# Antibody side chains against a plant leucine-rich repeat protein

The target is a leucine-rich repeat-containing N-terminal plant-type domain-containing protein from Pentapetalae.

Target sequence: MNLTGTIPPHLGNLSFLVRLEFGNNSFHGTLPQELSRLRRLTRVSFANNIFVGTIPSWFGSLSKLQRMRLNGNQFSGSIPTAIFNLSALQGIDLSQGRS

Starting antibody Fv, with heavy (HC) and light (LC) chains each numbered sequentially: VH: EVKLHQSGAELVNPGASVKISCKAPGYNLTYFIVEWVKQRPGHGLEWIGEIDPEDGETNYNEKFKDKATFTADTSSNTAYMQLSSLTSDDSAVYYCAKWGYRYWGQGTTVTVSS VL: DIELTQSPSSMYASLGERVTITCKASQDIYALFNWFQQKPGKSPKTLIYHIFKLMDGVPSRFSGSGSGQDYSLIISSLEFEDMGIYYCLQHTYYSATFGGGTKLELK

Modelled complex:
């Protein structure tokens, strides 16, 4: 099923999550700041959707994040300096276009 | 100091395949993305690609997608790169690296005889 | 692919001298940018990750800076052990790419 809509902010209440997989859907809008509460996340994928806006600086609060995939969306602007706080980060996929 | 241990040097005939291993003793491989890099004398360094051992997902440099194949064996904490259909252009030192290129293996020299 | 142009390609410097090596990218890259050293016959040794973060065990005379397209590695006071080849690396965007290297030799 190809999911549509926006990412629900209440997902930020599921503090046990270590992985988010929203890739290859038709989600739109911006990434909600409530996801900054998910401090156990090690991997996130928002790849291949229709997300817009800037890459959120609150990613810098996800201190255990190892990999983030943002490719295949409509994000704009520079990578926020808060990303430098992510000492565990090993890979970012920011490629434009569909993968 | 954490070190990545790679398999030893290979001397092989054109058209053959080789499989290079990369192990980080004492560390869980699934915590790290493993990168593979080629270095030829006088030609600098080239990214071959990467594997995330947690889910087996790979990304290849388009230049190497028909040359290299990555696998990982989490039970042995070992990542592998297989190089196929070898030619003299494949003679190089091959490195694995992990944790965003913070740690490097010692290198594996592959020599393809003519 | 993002091209990384290092300058200079080689240089001579005296002990105690301040050394600056630059790396210019063909587009803005920011976050995942490393500097590493390679001595003859040895594997790479990463000095700086995430533009300015010093690896454990690397002397504080090494520092990194930069943003956008322009990045620098600085050795505040050159020591004999610092001879070798220095490379920049970006891995913010696929494919990861490397600079051509800077050979640092004692004057």
């Amino acid at each position: 099923m190809n999911l549509t809509g926006t990412i629900p902010p209440h997902l930020g209440n599921l503090s046990f999550l270590v992985r988010l997989e929203f890739g290859n859907n038709s989600f739109h809008g911006t990434l909600p700041q409530e996801l900054s509460r998910l401090r156990r996340l090690t991997r996130v994928s928002f790849a291949n959707n229709i997300f817009v806006g800037t890459i959120p600086s609150w990613f810098g609060s996800l201190s255990k994040l190892q990999r983030m995939r943002l490719n295949g969306n409509q994000f704009s602007g520079s990578i926020p300096t808060a990303i430098f706080n992510l000492s565990a980060l090993q890979g970012i996929d920011l490629s434009q276009g569909r993968s | 100091e954490v070190k990545l241990h790679q398999s030893g040097a290979e001397l092989v005939n054109p058209g053959a395949s080789v499989k290079i291993s990369c192990k980080a003793p004492g560390y869980n491989l699934t915590y790290f993305i493993v990168e593979w890099v080629k270095q030829r004398p006088g030609h600098g360094l080239e990214w071959i690609g990467e594997i995330d051992p947690e889910d087996g997902e790979t990304n290849y440099n388009e230049k190497f997608k028909d040359k290299a194949t990555f696998t990982a064996d989490t039970s042995s904490n070992t990542a592998y790169m297989q190089l196929s259909s070898l030619t003299s252009d494949d003679s190089a030192v091959y490195y694995c690296a992990k944790w965003g290129y913070r740690y490097w293996g010692q290198g594996t020299t592959v020599t393809v005889s003519s | 692919d993002i091209e990384l142009t290092q300058s200079p390609s080689s240089m001579y410097a005296s002990l105690g001298e301040r050394v600056t090596i630059t790396c210019k990218a063909s587009q803005d890259i920011y976050a995942l940018f490393n500097w590493f050293q390679q001595k003859p016959g040895k594997s790479p040794k990463t000095l700086i990750y995430h533009i300015f973060k010093l690896m454990d065990g690397v002397p504080s005379r090494f520092s990194g800076s930069g943003s956008g397209q322009d990045y620098s590695l600085i050795i505040s006071s050159l020591e004999f052990e610092d001879m070798g080849i220095y490379y920049c690396l970006q891995h913010t965007y696929y494919s990861a790419t490397f600079g051509g290297g800077t050979k640092l030799e004692l004057k």

All structures and binding effects described here are computed predictions rather than measurements.

## Variant 1

HC Tyr31 hydrogen-bonds through its backbone to target Gln90, and HC Arg102 bonds to the backbone of target Ser87 and Leu89. What do HC Tyr31Thr and Arg102Phe do together?

Predicted binding is reduced, and the starting design remains the parent. The variant cannot be placed reliably on the target. Phenylalanine lacks arginine's hydrogen-bond donors, though either change could be responsible.

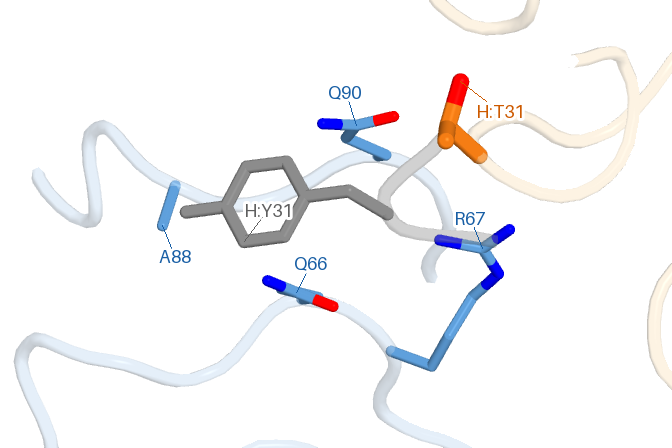
HC Tyr31Thr (old side chain gray, new orange) with target Gln66, Arg67, Ala88 and Gln90 (blue). Here and below, any dashes link polar atoms that lie close in one sampled model; the description keeps to bonds found in a majority of the models.

## Variant 2

HC Asp55 forms a salt bridge with target Arg19, and LC Lys53 hydrogen-bonds to the backbone of target Phe84. How do HC Asp55Thr and LC Lys53Asn fare?

The pair is computed to be unfavorable and is dropped. Its contacts are uncertain, but losing the acid or lysine's reach may matter.

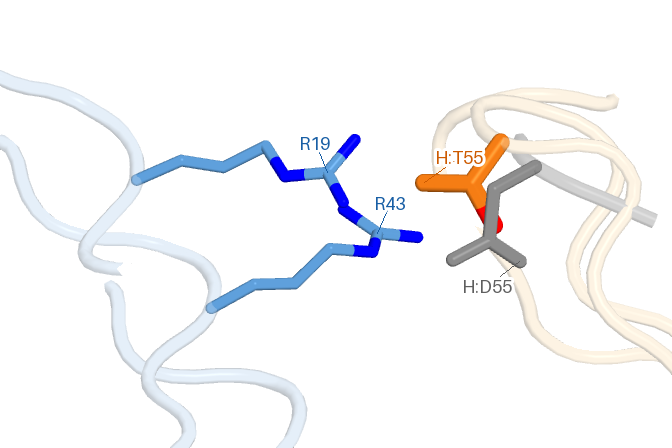
HC Asp55Thr with target Arg19 and Arg43.

## Variant 3

HC Gly100 grazes target Gln90, while LC Tyr30 rests against target Ser78 and Ile79. What follows from HC Gly100Ser with LC Tyr30Ala?

A predicted loss follows, so the parent stays. No dependable complex emerges. Serine might restrict the HC loop, or alanine might offer too little surface.

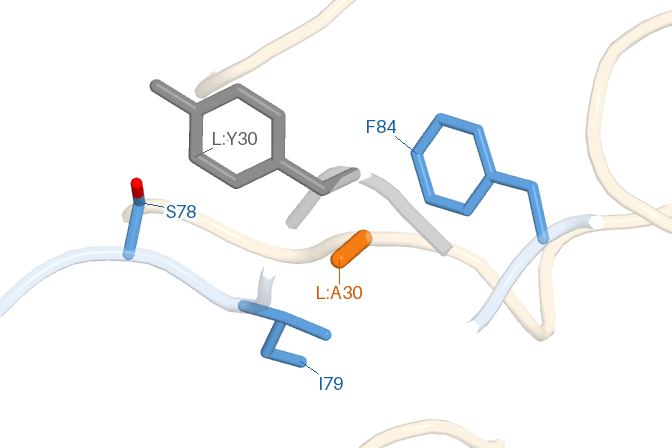
LC Tyr30Ala with target Ser78, Ile79 and Phe84.

## Variant 4

HC Tyr31 engages target Gln90 through its own backbone. What does the larger ring of HC Tyr31Trp do?

Predicted binding is essentially unchanged, and tyrosine stays. Tryptophan makes the same backbone bond, which suggests that the extra ring area adds little.

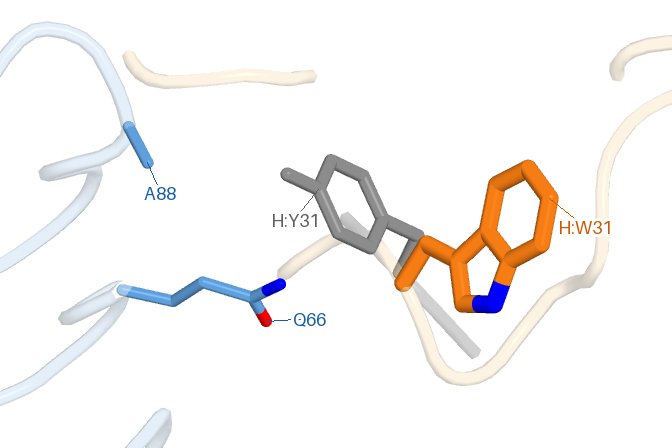
HC Tyr31Trp with target Gln66 and Ala88.

## Variant 5

LC Leu32 nestles against target Leu89, Gly91 and Ile92. How does LC Leu32Lys compare?

It is a poorer predicted binder and is set aside. Its placement is unresolved, but burying a charge against this nonpolar patch is probably costly.

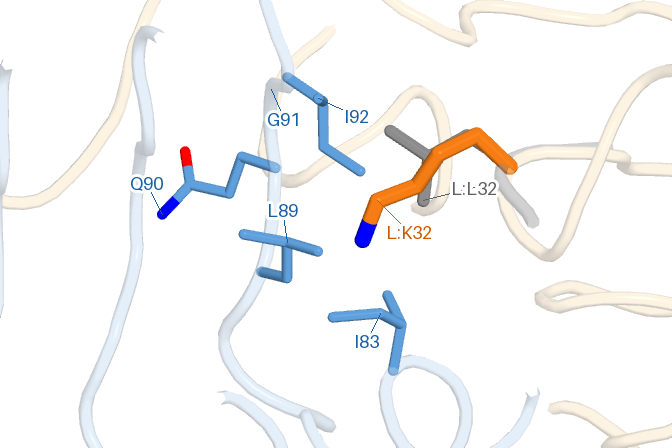
LC Leu32Lys, laid onto the parent's pose, with target Leu89, Gly91 and Ile92.

## Variant 6

HC Tyr31 has its backbone bond to target Gln90, and LC Tyr30 lies against target Ser78 and Ile79. What happens with HC Tyr31Glu and LC Tyr30Gln?

The pair gives a predicted gain and joins the parent. The HC Glu31 backbone bonds to target Gln66 as well as Gln90, while LC Gln30 only brushes target Ser78, Ile79 and Phe84. An acid may suit this arginine-rich face, although this variant cannot separate the two changes.

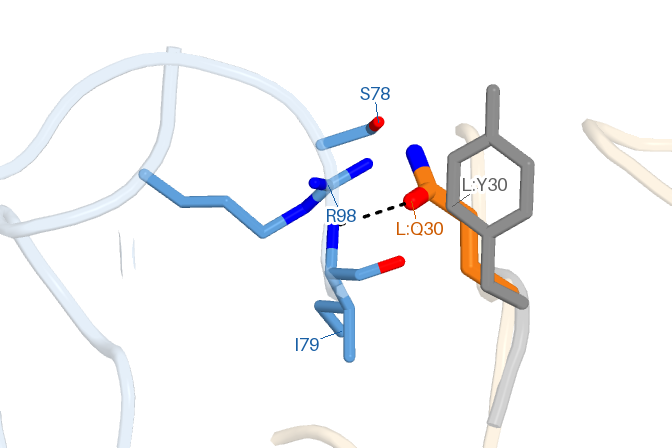
LC Tyr30Gln with target Ser78, Ile79 and Arg98.

## Variant 7

LC His50 hydrogen-bonds to the backbone of target Leu89. What is the effect of LC His50Lys?

Predicted binding is sharply reduced, so histidine stays. The modelled arrangement is unreliable, but a flexible, charged lysine may be unable to reproduce the compact ring's bonding geometry.

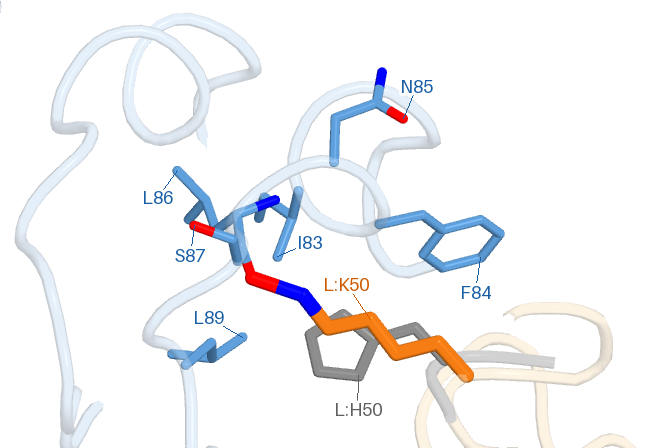
LC His50Lys with target Phe84, Ser87 and Leu89.

## Variant 8

HC Arg102 bonds to the backbone of target Ser87 and Leu89. How does HC Arg102Lys, which keeps the charge, perform?

It brings a large predicted loss and is discarded. No trustworthy pose results. Charge alone seems insufficient, probably because arginine's broad guanidinium group can span backbone carbonyls that lysine's amine cannot.

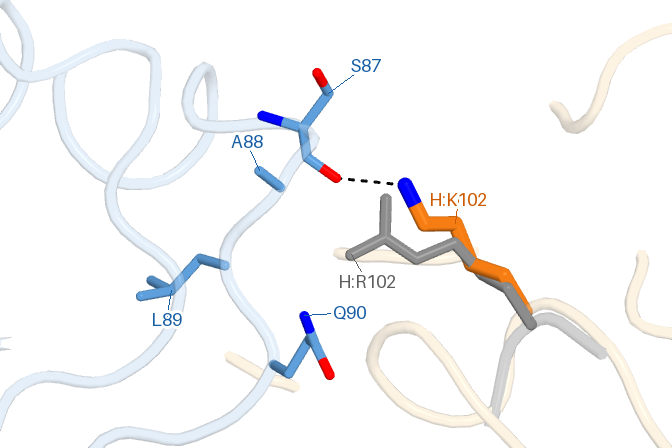
HC Arg102Lys with target Ser87, Ala88, Leu89 and Gln90.

## Variant 9

HC Val34 has no consistent target contact, and HC Asp52 forms a salt bridge with target Arg43. What comes of HC Val34Ile with Asp52Tyr?

Predicted binding is improved, and both changes carry forward. HC Tyr52 lies against target Arg67 and hydrogen-bonds to it, while HC Ile34 makes no lasting contact. Target Arg67 switches its salt bridge from HC Glu50 to HC Glu57. Packing is lost between HC Ile33 and target Arg67, and between HC Glu54 and target Arg43. The ring against arginine plausibly helps, but isoleucine could contribute indirectly.

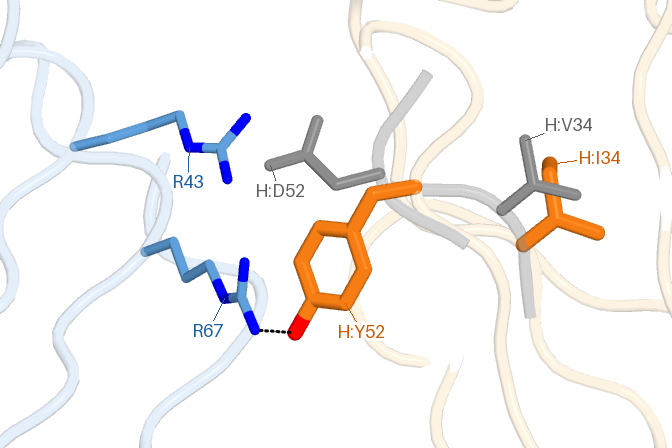
HC Asp52Tyr and Val34Ile with target Arg43 and Arg67.

## Variant 10

LC Ile51 sits against target Phe84. What does the smaller, polar side chain of LC Ile51Ser bring?

This variant is a better predicted binder and becomes the parent. Serine hardly reaches target Phe84, but LC Gln30 gains a hydrogen bond to the backbone of target Ile79. Less bulk may let the neighboring loops settle.

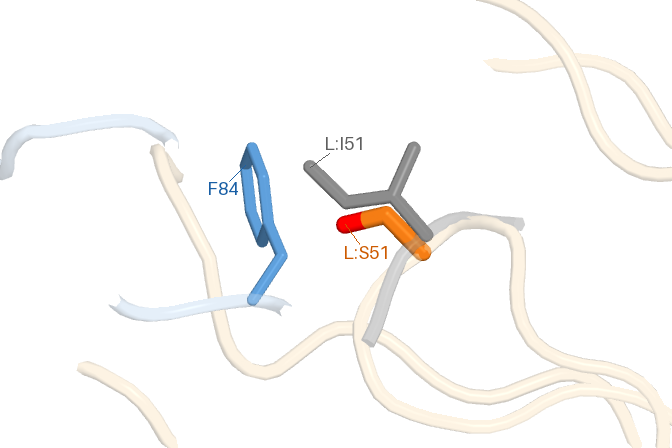
LC Ile51Ser with target Phe84.

## Variant 11

LC Ala31 and Phe52 both contact target Phe84. What results from LC Ala31Phe with Phe52Asn?

The pair is computed to be strongly unfavorable and is not kept. LC Phe31 presses against target Ile79, Ile83, Phe84, Leu89 and Ile92, while LC Asn52 has no stable contact. The bonds from HC Glu31 to target Gln90 and LC Gln30 to target Ile79 disappear. The new ring may displace the antibody, or the old one may be needed.

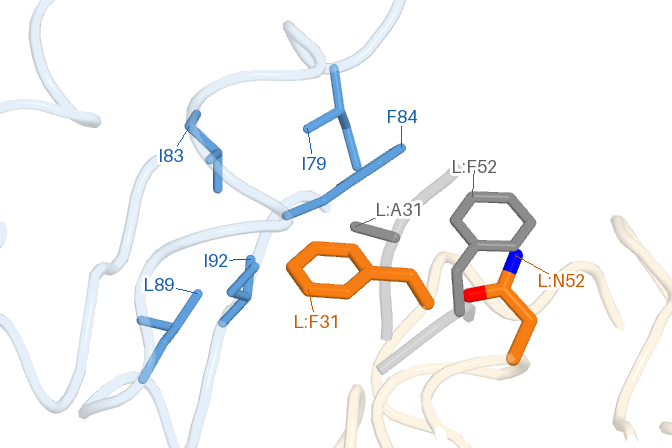
LC Ala31Phe and Phe52Asn with target Ile79, Ile83, Phe84, Leu89 and Ile92.

## Variant 12

LC Thr92 skims target Ile79, Ile92 and Leu94. How does LC Thr92Arg fare?

It is computed to be favorable and enters the parent. Arginine only grazes target Ile92, Asp93 and Ser95, which explains little. Elsewhere, LC Leu32 gains packing with target Phe84 and Gln90, and LC His50 with target Phe84. This may outweigh the bonds lost from HC Tyr52, HC Asp55 and LC Gln30 to target Arg67, Arg19 and Ile79, respectively.

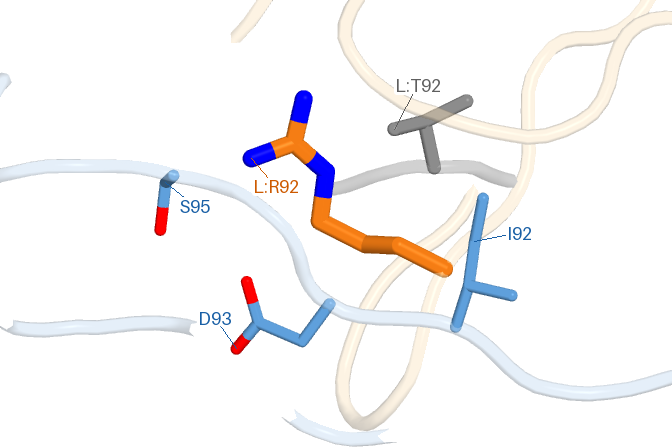
LC Thr92Arg, with the old binder laid onto the new pose, beside target Ile92, Asp93 and Ser95.

## Variant 13

The HC Glu31 backbone bonds to target Gln90. What does HC Glu31Asn do?

It causes a large predicted loss, and glutamate stays. The variant has no well-defined pose. A backbone bond does not explain this side-chain preference, but glutamate's charge or length might.

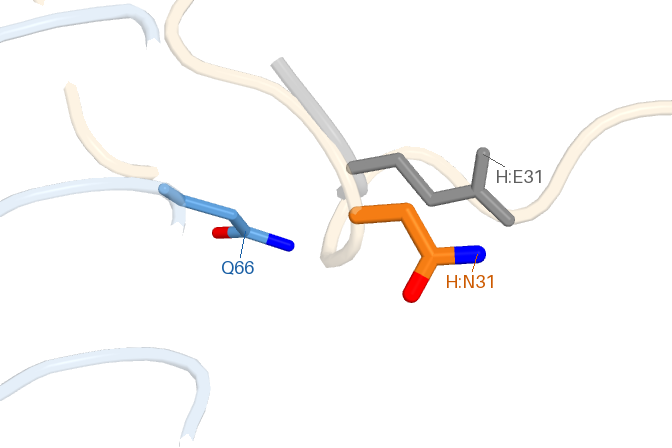
HC Glu31Asn with target Gln66.

## Variant 14

HC Glu31 bonds to target Gln90, while LC Ser51 now has no regular target contact. What if HC Glu31Asn accompanies LC Ser51Ile?

The variant is a much poorer predicted binder, and neither change is kept. Its contacts are again uncertain. Asparagine alone could account for the loss, and restoring isoleucine does not rescue it.

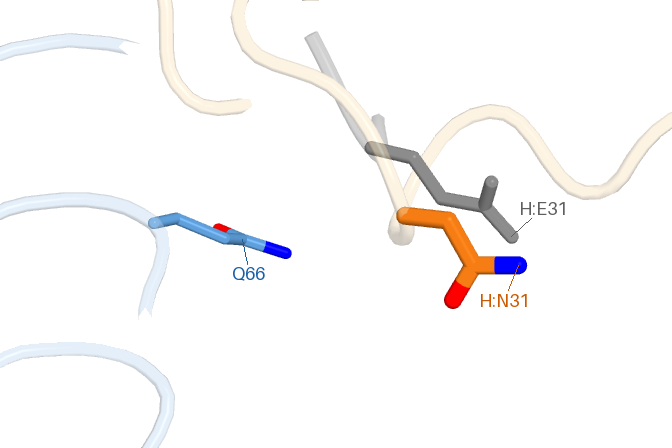
HC Glu31Asn beside target Gln66.

## Variant 15

HC Phe32 lightly contacts target Gln90, and HC Glu57 forms a salt bridge with target Arg69. How do HC Phe32Ser and Glu57Asp compare?

Predicted binding is greatly reduced, so the parent stands. HC Ser32 hydrogen-bonds to target Gln90, but HC Asp57 merely brushes target Arg43. HC Trp99 loses target Ser87 and Gln90, and HC Glu54 loses target Arg19. Bonds regained by HC Glu31, Tyr52 and Asp55 apparently do not compensate. Aspartate may be too short, or the lost ring may support HC Trp99.

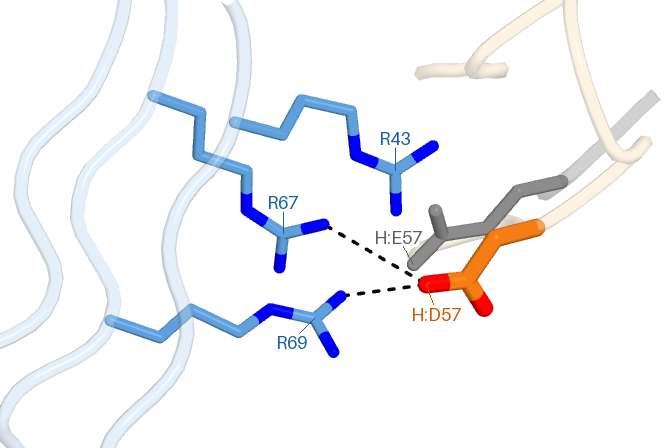
HC Glu57Asp with target Arg43, Arg67 and Arg69.

## Variant 16

HC Glu31 makes the same backbone bond to target Gln90 as the starting tyrosine. What does the reversion HC Glu31Tyr do?

A large predicted loss results, and glutamate is retained. No reliable complex is modelled. Since neutral asparagine also fares poorly, attraction to the positively charged target surface is a plausible reason.

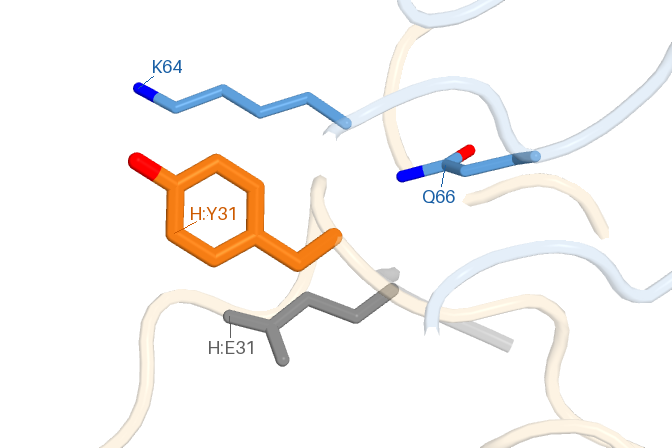
HC Glu31Tyr with target Lys64 and Gln66.

## What the target wants

Variant 12 is the best design, a far better predicted binder than the start, with an interface modelled at moderate confidence. It carries HC Tyr31Glu, Val34Ile and Asp52Tyr, and LC Tyr30Gln, Ile51Ser and Thr92Arg.

Final sequence: VH: EVKLHQSGAELVNPGASVKISCKAPGYNLTEFIIEWVKQRPGHGLEWIGEIYPEDGETNYNEKFKDKATFTADTSSNTAYMQLSSLTSDDSAVYYCAKWGYRYWGQGTTVTVSS VL: DIELTQSPSSMYASLGERVTITCKASQDIQALFNWFQQKPGKSPKTLIYHSFKLMDGVPSRFSGSGSGQDYSLIISSLEFEDMGIYYCLQHRYYSATFGGGTKLELK

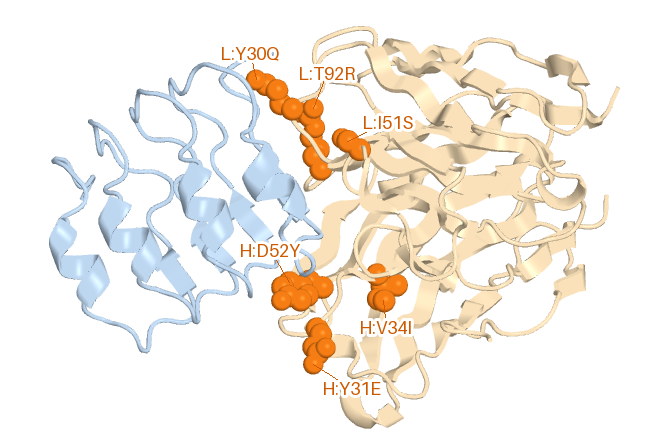
The final complex, with the target pale blue, the antibody pale orange and changed side chains as orange spheres.

The predictions favor an acidic HC surface, with glutamate at position 31 and with Glu54, Asp55 and Glu57 facing target Arg19, Arg43, Arg67 and Arg69. HC Tyr52 lies on target Arg67, and HC Ile33 and Trp99 hold target Gln90. HC Arg102 and LC His50 supply hydrogen bonds to the target backbone around Leu89.

On the LC, they favor nonpolar Leu32 and Phe52 at the target's Phe84 patch, a small serine at 51 and arginine at 92. LC Tyr93 and Tyr94 add aromatic contacts around target Arg69, though no variant tests them.

They disfavor lysine at HC 102, LC 32 or LC 50, and asparagine or tyrosine in place of HC Glu31. Paired changes also caution, less conclusively, against shortening HC Glu57 or enlarging LC Ala31.